# Design review: an antibody Fv against beta-L-arabinobiosidase

The starting design was an antibody Fv modelled against strands and adjoining loops of beta-L-arabinobiosidase (HypBA2) from Bifidobacterium longum subsp. longum. All structures and effects on binding described here were predicted computationally, not measured in a laboratory.

Target sequence: TNVDSASKSTTNVAKDADVTGTTYAEKDTNYPAKNAVDGKTVMESFWGTKGSENKTDTLNIKFKDGKQKIDDIRLYFYQSSSSQTISGYAEPANYKLEYQKDDGTWAPIADQVRTPNYAGANYNRIQFTPVETTTIRVTFTPQAGMAVGVKEIEAYNT

Starting design: VH: QVQLVQSGAEVKKPGASVKVSCKAFGYTFTGHYLHWVRQAPGQGLEWVGWINPNSGYTNYAQKFQGRVTMTRDTSISTAYMELSRLRSDDTAVYYCARVRWGYDAFDIWGQGTMVTVSS VL: DIQMTQSPSSVSASVGDRVTIACRASQSISSYLNWYQQRPGKAPQLLIYAASSLQSGVPSRFSGSGSGTDFTLTINSLQPEDFATYYCQQSYYTPWTFGGGTKLEIK

Predicted structure:
Amino acid sequence: TNVDSASKSTTNVAKDADVTGTTYAEKDTNYPAKNAVDGKTVMESFWGTKGSENKTDTLNIKFKDGKQKIDDIRLYFYQSSSSQTISGYAEPANYKLEYQKDDGTWAPIADQVRTPNYAGANYNRIQFTPVETTTIRVTFTPQAGMAVGVKEIEAYNT
Amino acid sequence: QVQLVQSGAEVKKPGASVKVSCKAFGYTFTGHYLHWVRQAPGQGLEWVGWINPNSGYTNYAQKFQGRVTMTRDTSISTAYMELSRLRSDDTAVYYCARVRWGYDAFDIWGQGTMVTVSS
Amino acid sequence: DIQMTQSPSSVSASVGDRVTIACRASQSISSYLNWYQQRPGKAPQLLIYAASSLQSGVPSRFSGSGSGTDFTLTINSLQPEDFATYYCQQSYYTPWTFGGGTKLEIK
Repeated sequence: TNVDSASKSTTNVAKDADVTGTTYAEKDTNYPAKNAVDGKTVMESFWGTKGSENKTDTLNIKFKDGKQKIDDIRLYFYQSSSSQTISGYAEPANYKLEYQKDDGTWAPIADQVRTPNYAGANYNRIQFTPVETTTIRVTFTPQAGMAVGVKEIEAYNT
Repeated sequence: QVQLVQSGAEVKKPGASVKVSCKAFGYTFTGHYLHWVRQAPGQGLEWVGWINPNSGYTNYAQKFQGRVTMTRDTSISTAYMELSRLRSDDTAVYYCARVRWGYDAFDIWGQGTMVTVSS
Repeated sequence: DIQMTQSPSSVSASVGDRVTIACRASQSISSYLNWYQQRPGKAPQLLIYAASSLQSGVPSRFSGSGSGTDFTLTINSLQPEDFATYYCQQSYYTPWTFGGGTKLEIK
């Protein structure tokens, strides 16, 4: 009866995801893409785009457990502050959320409700019409003169 | 009920500036980016840039960098586009348009503001 | 910048005809391709978003297809109100760019 029904979950399905395909592969940085999916939202654990010459950079998240139903993404940005030695980071000017369809093509995630409704300096929650997918990607447009740091991306079925 | 209402037509001389307003109705002004697109008479559409009405952050097409300034007044739900050092090829209808999250498409357009630059 | 090449630049057709308009991006834009209709003297109106999704209130005789670089707008069984100019537009990279337009005229 109820044993086969899908249930809502507080499990972050993006934790420890495969980040292969992320567009900026850091060369001499301590801020690799895997830091965005390690379950930590502290300042020392982020994917950083400082040094990237790309107009945008894309974080690619392939869920470790295969196809998942999700309706809730959480993004945690790193921003530089006077109390930190790492400079040049601010929330992005914009971010785009896509999911991969079964045929391998990408589609925008529809009907997003963002909280806050702009790219917030720290925590951002994006709720949407559920999708079933193995892979999401987020494309970031930085503010002029700044880099983007992603402390964590989480994905849930709520 | 959702609409964008723009200020009226302007006639300007070369070298002057113009400021076009765009007032939002029927939705939360700060919840959507607002873009400006222009169309010279008989020509196609050209993107000028966008503003995040909440933060005031902007992004301009390279062609307008240094001549365009986009601002807003959130207390009256109004965005502005100012274009300086006008020349005859700036003659166009200027539209503001709202972008929907996730689709990144212009789902609501203002009625347009004709700016004529002539000596 | 992404160049959007739209073809044909004009087409003459009769009520009831089927018309296909092509749009090509100079590099992949995923599915961030939108189609607009502009009637003379009016602001553009959104027809299709995300390459193939129909905007609310748009008749089902309009359809869009494609992904990556090659996109198509199809109008089945043209009606008198469909004679207008059509623009494709990419929203994947700034600056956002439009095709040159396709003017659809009554024959």

Numbering is sequential along each chain. Binder residues are marked heavy or light, and all others belong to the target.

Light Tyr32 lay across Lys96, Glu98 and Pro108, while light Ser30 hydrogen-bonded to Glu98. Heavy Asp104 and heavy Arg100 formed salt bridges with Lys96 and Asp111, respectively, and the second heavy-chain loop reached Ala93, Tyr118 and Gln143. Each variant was made from, and compared with, the best design so far, called the parent.

1. Heavy Y57D/light T94R replaced a tyrosine that packed against Ala93 and Gln143 and bonded to the Ala144 backbone, and a threonine that grazed Lys55. The pair was expected to hurt binding badly and was dropped. No reliable pose emerged. Arginine may have been repelled by Lys55, but the two mutations were not separated.

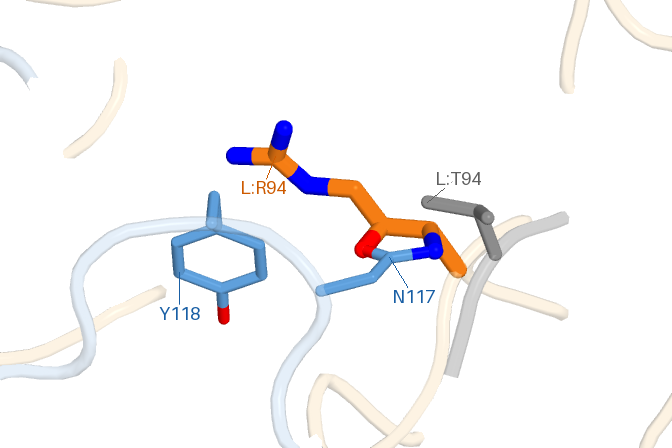
Light T94R near target Asn117 and Tyr118, with the parent laid onto the new pose, the old side chain gray, the new one orange and target residues blue. Dashes in these pictures mark polar contacts in a single prediction; the text counts only contacts that most of the models share.

2. Light Q27E/Y92W changed a glutamine with no lasting contact and a tyrosine that hydrogen-bonded to Arg137. This was expected to help, and the variant became the parent. Light Trp92 lay against Lys96, Glu98 and Thr139, and light Tyr93 gained packing with Thr56. The larger ring plausibly covered the carbon portions of these polar side chains well enough to outweigh the lost bond.

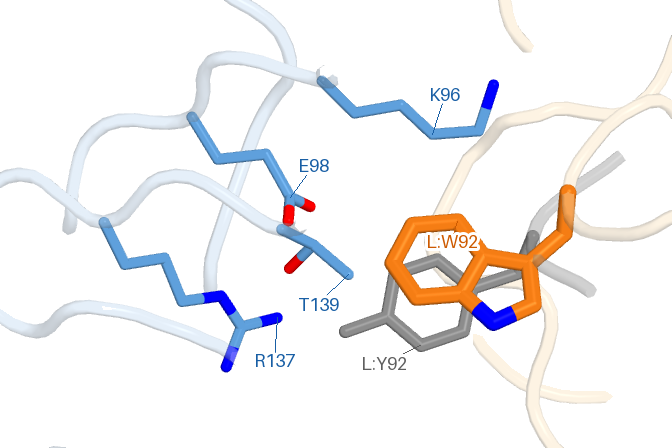
Light Y92W with target Lys96, Glu98, Arg137 and Thr139.

3. Heavy N52I/W101H came with light S30Y/Y32R. Heavy Asn52 had brushed Tyr118, heavy Trp101 had rested on Arg114 and Asn117, light Ser30 had bonded to Glu98, and light Tyr32 had covered Lys96, Glu98 and Pro108. Expected to hurt severely, the set was discarded. The Fv could not be placed with confidence. Trading a central aromatic ring for a positive charge beside Lys96 was one possible cause.

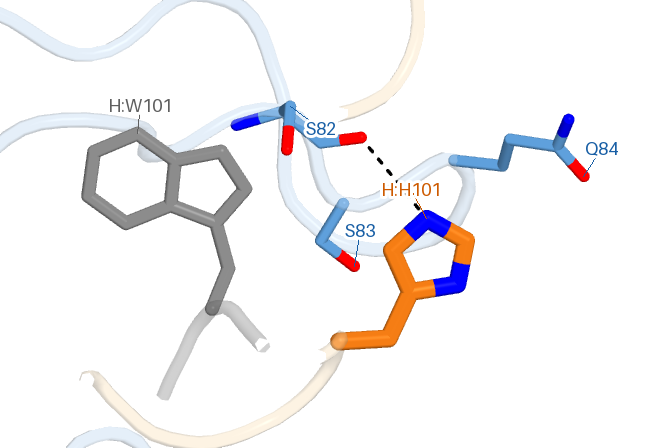
Heavy W101H near target Ser82, Ser83 and Gln84, with the parent laid onto the new pose.

4. Heavy G102S/D104E was combined with light W92D/Y93E. Heavy Gly102 had skimmed Gln112 and Arg114, and heavy Asp104 had paired with Lys96. Light Trp92 had covered Lys96, Glu98 and Thr139, and light Tyr93 had met Lys55 and Thr56. The combination was expected to hurt greatly, so the parent stayed. There was no dependable pose to inspect, but losing both rings and adding acids near Glu98 may have been responsible.

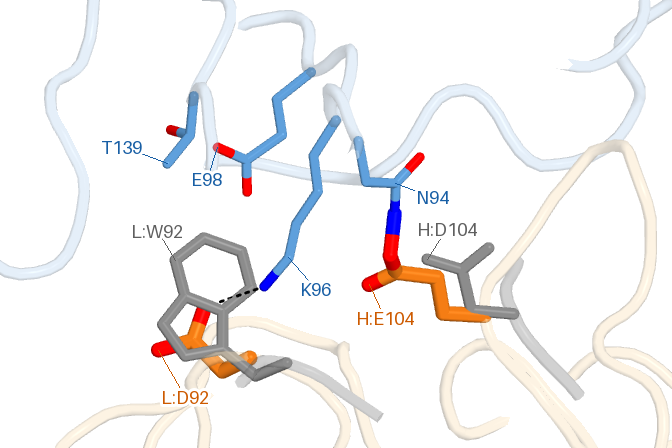
Light W92D and heavy D104E with target Asn94, Lys96, Glu98 and Thr139.

5. Heavy Y57D/light W92Y removed the ring resting on Gln143 and reverted the tryptophan over Lys96, Glu98 and Thr139. With some doubt, this was expected to hurt, and it was not kept. Heavy Asp57 found no regular partner, and light Tyr92 reached only Lys96, suggesting that the smaller ring covered too little.

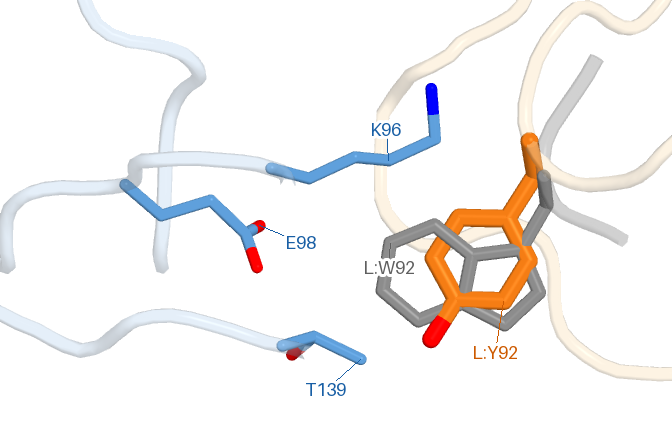
Light W92Y with target Lys96, Glu98 and Thr139.

6. Heavy Y57D/light E27Q removed the same ring from Gln143 and reverted a glutamate that made no lasting contact. Predicted binding was essentially unchanged, and the parent stood. Neither new residue engaged the target. Both positions therefore looked tolerant, which pointed to the mutations at light 94 in variant 1 and light 92 in variants 2 and 5 as the influential ones.

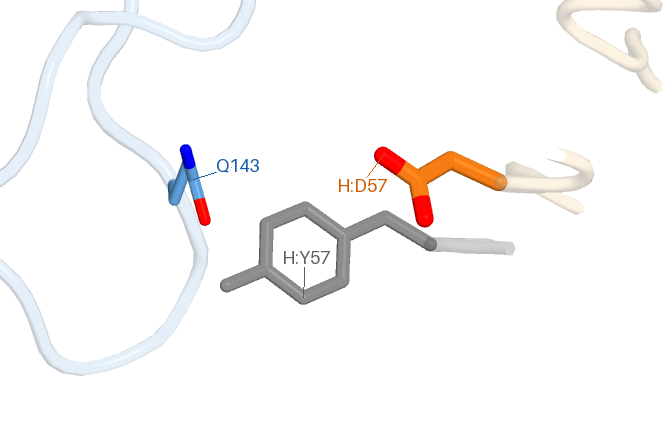
Heavy Y57D with target Gln143.

7. Heavy Y57D, again removing the ring on Gln143, was joined by light S53R/T94Y/W96Y at positions without persistent contacts. Together they were expected to help, and all were carried forward. Light Arg53 formed a salt bridge with Asp111, while light Tyr94 hydrogen-bonded to Asn94 and packed against Thr141. Light Tyr96 only grazed Asn94 and Lys96, as heavy Asp57 did Gln143. The gain probably came from longer side chains reaching suitable partners, though none was tested alone.

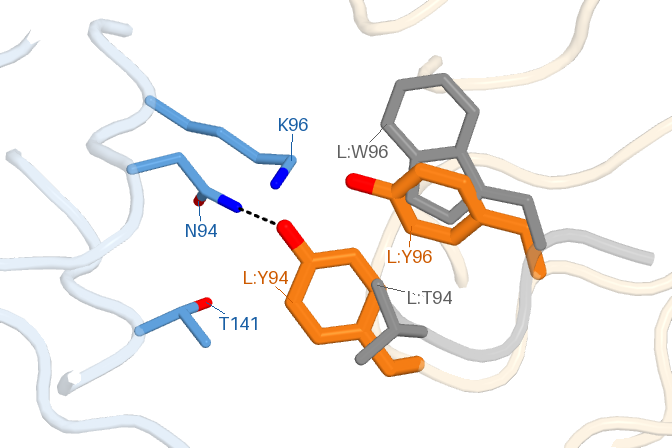
Light T94Y/W96Y with target Asn94, Lys96 and Thr141.

8. Heavy R100Y/light Y93T replaced an arginine that by now had no stable contact and a tyrosine lying against Lys55 and Thr56. The pair was expected neither to help nor to hurt and was left behind. Heavy Tyr100 bonded to the Gln112 backbone, light Thr93 kept only faint contact, and the backbone bonds at Ala93 and Ile109 were lost. Gains and losses may have cancelled.

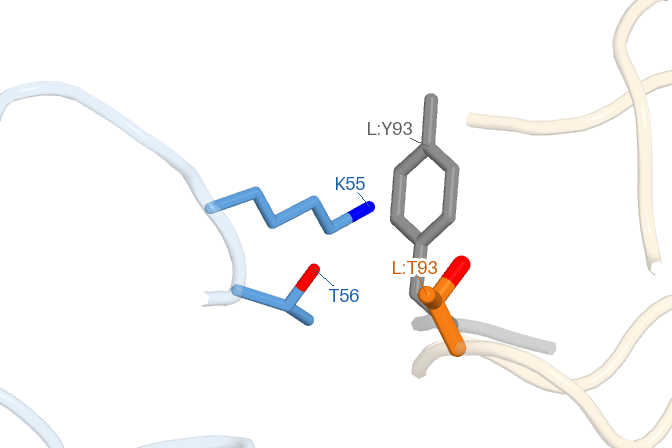
Light Y93T with target Lys55 and Thr56.

9. Heavy R100P/light Y96W changed that same arginine and the tyrosine brushing Asn94 and Lys96. Little difference was expected, and the parent remained. Neither replacement held a contact, and the Fv shifted, gaining contacts at Trp106 and Pro108 while losing others at Ala93 and Tyr118. Neither old side chain appeared essential.

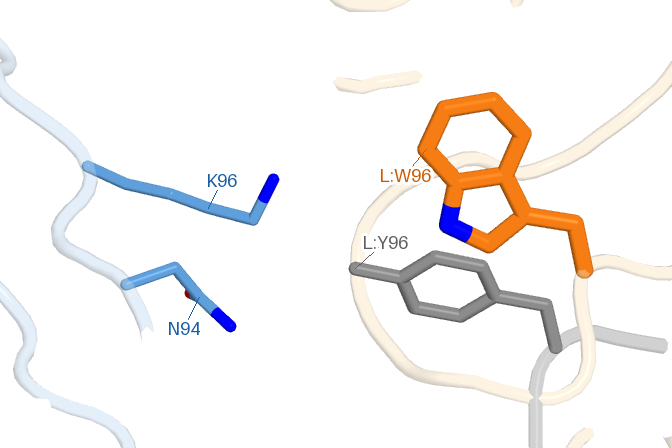
Light Y96W with target Asn94 and Lys96.

10. Heavy G31K put lysine in place of a glycine that skimmed Asn117 and Tyr118. This single mutation was expected to hurt and was rejected. Its backbone bonded to Asn117, and heavy Arg100 regained Asp111, but heavy Tyr33 and heavy Trp50 lost Ala93, and heavy Asn54 lost its bond to Tyr118. The rearrangement seemingly cost more than it returned.

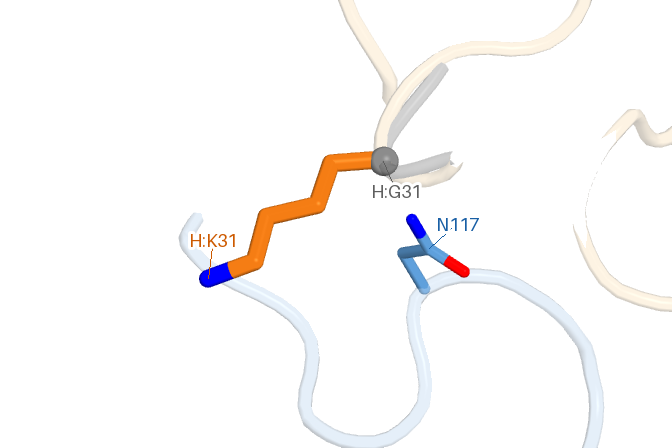
Heavy G31K with target Asn117, the parent laid onto the new pose.

11. Heavy R100Y alone replaced the arginine that lacked a regular partner. It was expected to hurt, leaving the parent in place. The tyrosine merely grazed Asp111. Despite some new contacts nearby, heavy Tyr33 and heavy Trp50 again lost Ala93, and heavy Trp101 came off Tyr118, so the harm may have been indirect. By comparison, light Y93T seemed to have compensated in variant 8.

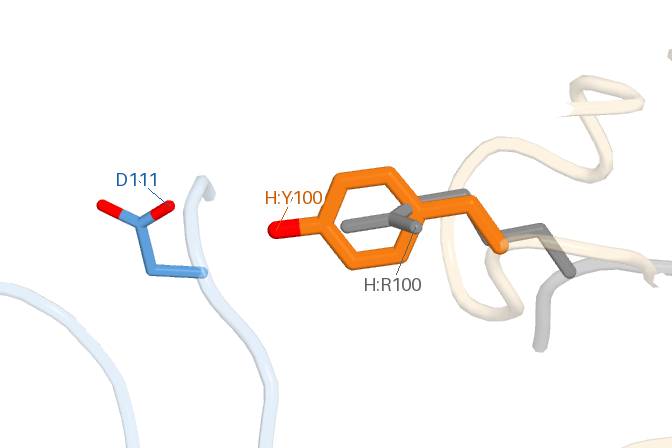
Heavy R100Y with target Asp111.

12. Heavy W101Y/G102A altered a tryptophan resting on Asn117 and Tyr118 and a glycine in faint contact with Lys96, Gln112 and Arg114. The variant was expected to help and took over as parent. Heavy Tyr101 kept the same partners, and heavy Ala102 packed against Gln112. The methyl group may have filled a small gap, although the smaller ring could also have contributed.

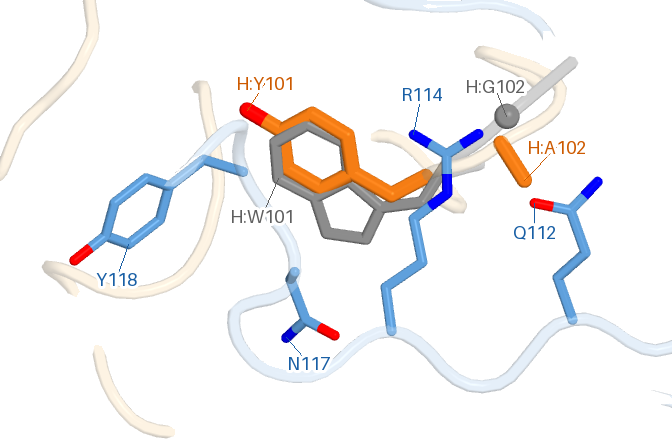
Heavy W101Y/G102A with target Gln112, Arg114, Asn117 and Tyr118.

13. Heavy G31L/Y101H changed the glycine near Asn117 and Tyr118 and the ring packed against them, while light Y32W enlarged the ring over Lys96, Glu98 and Pro108. The expected effect was neutral, and nothing was retained. Heavy Leu31 bonded to Asn117 through its backbone, and heavy His101 preserved the packing. Light Trp32 no longer covered Glu98, and light Arg53 lost its salt bridge, perhaps offsetting gains at Ala93, Asn94 and Pro108.

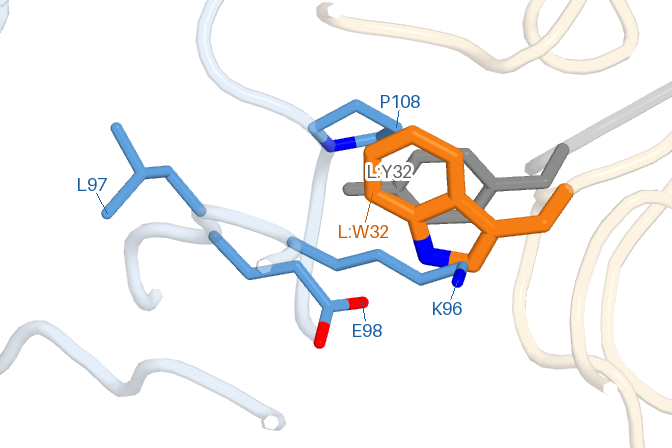
Light Y32W with target Lys96, Leu97, Glu98 and Pro108.

14. Heavy H32Y/Y101H came with light Y93T. Heavy His32 had hydrogen-bonded to Asn117, heavy Tyr101 had lain on Asn117 and Tyr118, and light Tyr93 had met Lys55, Thr56 and Thr141. These mutations were expected to help and gave the new parent. Heavy Tyr32 packed against Asn117, and heavy His101 held both partners. Light Thr93 only brushed Thr56, but the light Tyr94 backbone now bonded to Lys55. The smaller threonine may have let that loop settle, in line with variants 8 and 11, though its share here was not isolated.

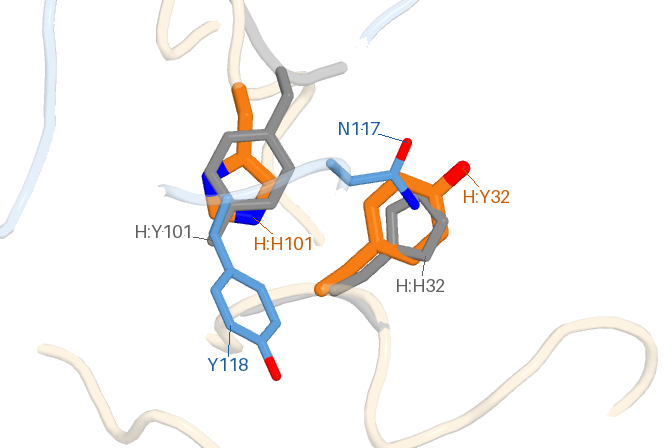
Heavy H32Y/Y101H with target Asn117 and Tyr118.

15. Heavy D57L/A102T/Y103T replaced the aspartate grazing Gln143, the alanine against Gln112, and a tyrosine that hydrogen-bonded to the backbone of Ile109, Asp111 and Gln112. The set was expected to hurt and was dropped. Heavy Leu57 packed against Gln143, heavy Thr102 bonded to the Asp111 and Gln112 backbone, and heavy Thr103 met Pro108. Several contacts with Asn117 and Tyr118 disappeared, possibly because replacing the tyrosine's long reach moved the heavy chain.

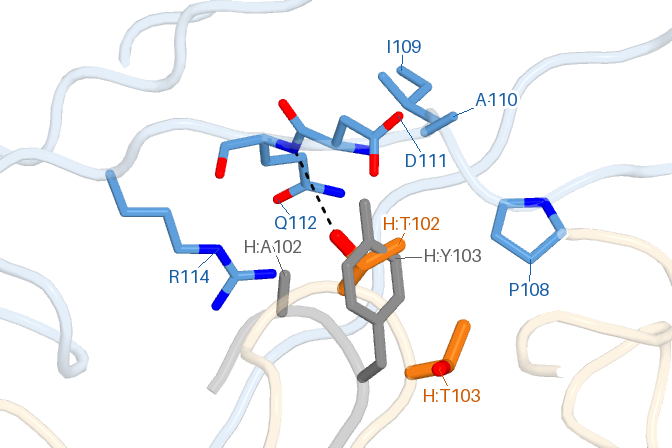
Heavy A102T/Y103T with target Pro108, Ile109, Ala110, Asp111, Gln112 and Arg114.

16. Heavy D57Y and light S30D/R53L changed the aspartate near Gln143, the serine bonded to Glu98 and the arginine paired with Asp111. This was expected to hurt badly, and the parent was kept. Heavy Tyr57 packed against Ala90, Glu91 and Gln143, but light Asp30 sat close to the like-charged Glu98, and light Leu53 had no partner. Repulsion was a likely cause, perhaps compounded by losing the salt bridge, although variant 13 had tolerated that loss.

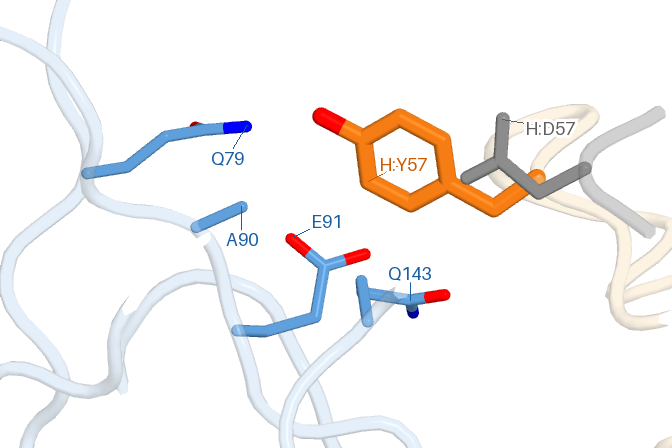
Heavy D57Y with target Gln79, Ala90, Glu91 and Gln143.

17. Heavy D57N/V99I/R100W altered the aspartate beside Gln143 and two residues without lasting contacts. Binding was expected to stay about level, so the variant was not adopted. Heavy Asn57 hydrogen-bonded to Gln143, while the other two remained unengaged. Lys96 gained a salt bridge with heavy Asp104 but lost its bond to the light Trp92 backbone, possibly an even trade.

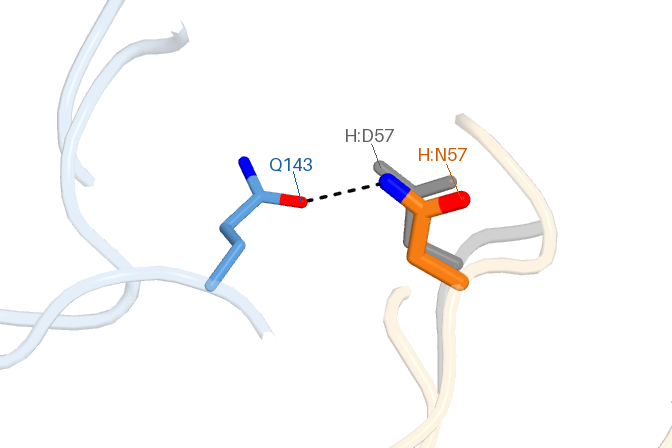
Heavy D57N with target Gln143.

18. Heavy D57N/R100W/H101Y changed the same aspartate and unpaired arginine, plus the histidine on Asn117 and Tyr118. The combination was expected to hurt and was set aside. Heavy Asn57 again bonded to Gln143, and heavy Tyr101 kept the histidine's partners, but heavy Thr30, Gly31 and Tyr32 lost contacts with them. Comparison with variant 17 suggested that histidine fitted this setting better, though heavy V99I also differed.

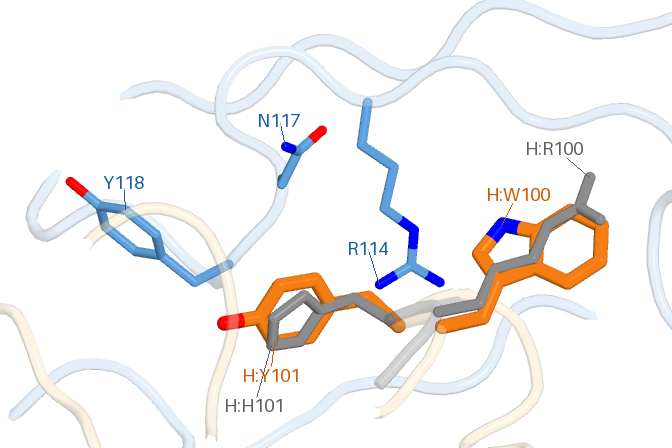
Heavy R100W/H101Y with target Arg114, Asn117 and Tyr118.

Variant 14 was the best design overall, with a confidently modelled interface and predicted binding far better than at the start. It carried heavy H32Y/Y57D/W101H/G102A and light Q27E/S53R/Y92W/Y93T/T94Y/W96Y.

Final design: VH: QVQLVQSGAEVKKPGASVKVSCKAFGYTFTGYYLHWVRQAPGQGLEWVGWINPNSGDTNYAQKFQGRVTMTRDTSISTAYMELSRLRSDDTAVYYCARVRHAYDAFDIWGQGTMVTVSS VL: DIQMTQSPSSVSASVGDRVTIACRASESISSYLNWYQQRPGKAPQLLIYAASRLQSGVPSRFSGSGSGTDFTLTINSLQPEDFATYYCQQSWTYPYTFGGGTKLEIK

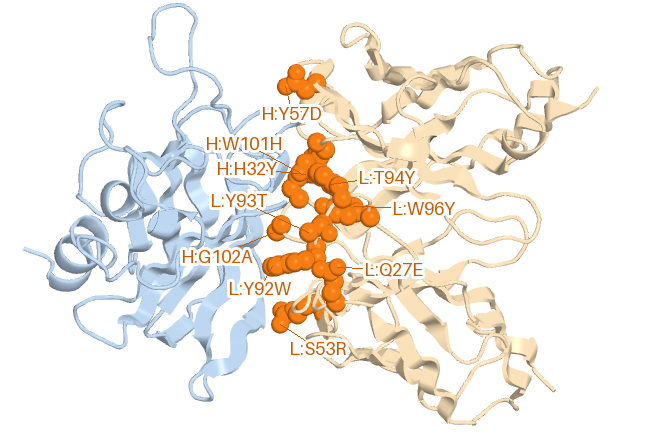
The final complex, with the target pale blue, the binder pale orange and side chains that differ from the start as orange spheres.

On the target's strands, the predictions favored aromatic cover edged with hydrogen bonds: light Tyr32 over Lys96, Glu98 and Pro108, light Trp92 over Lys96 and Thr139, and light Tyr94 at Asn94 and Thr141, beside a small residue at light 93. The target's acids were suited by neutral light Ser30 at Glu98 and positive light Arg53 at Asp111. On its loops, the predictions favored heavy Ala102 against Gln112, heavy Tyr103 reaching the nearby backbone, and rings at heavy 32, 33 and 101 around Asn117 and Tyr118, with compact histidine apparently preferred at heavy 101. Heavy 57, light 27 and light 96 appeared tolerant.

The predictions disfavored lysine at heavy 31 and tyrosine at heavy 100 as lone mutations. On evidence from combined mutations, they also argued against acids near Glu98, arginine at light 32 or 94 beside the target's lysines, and removing the rings at light 92 or heavy 103.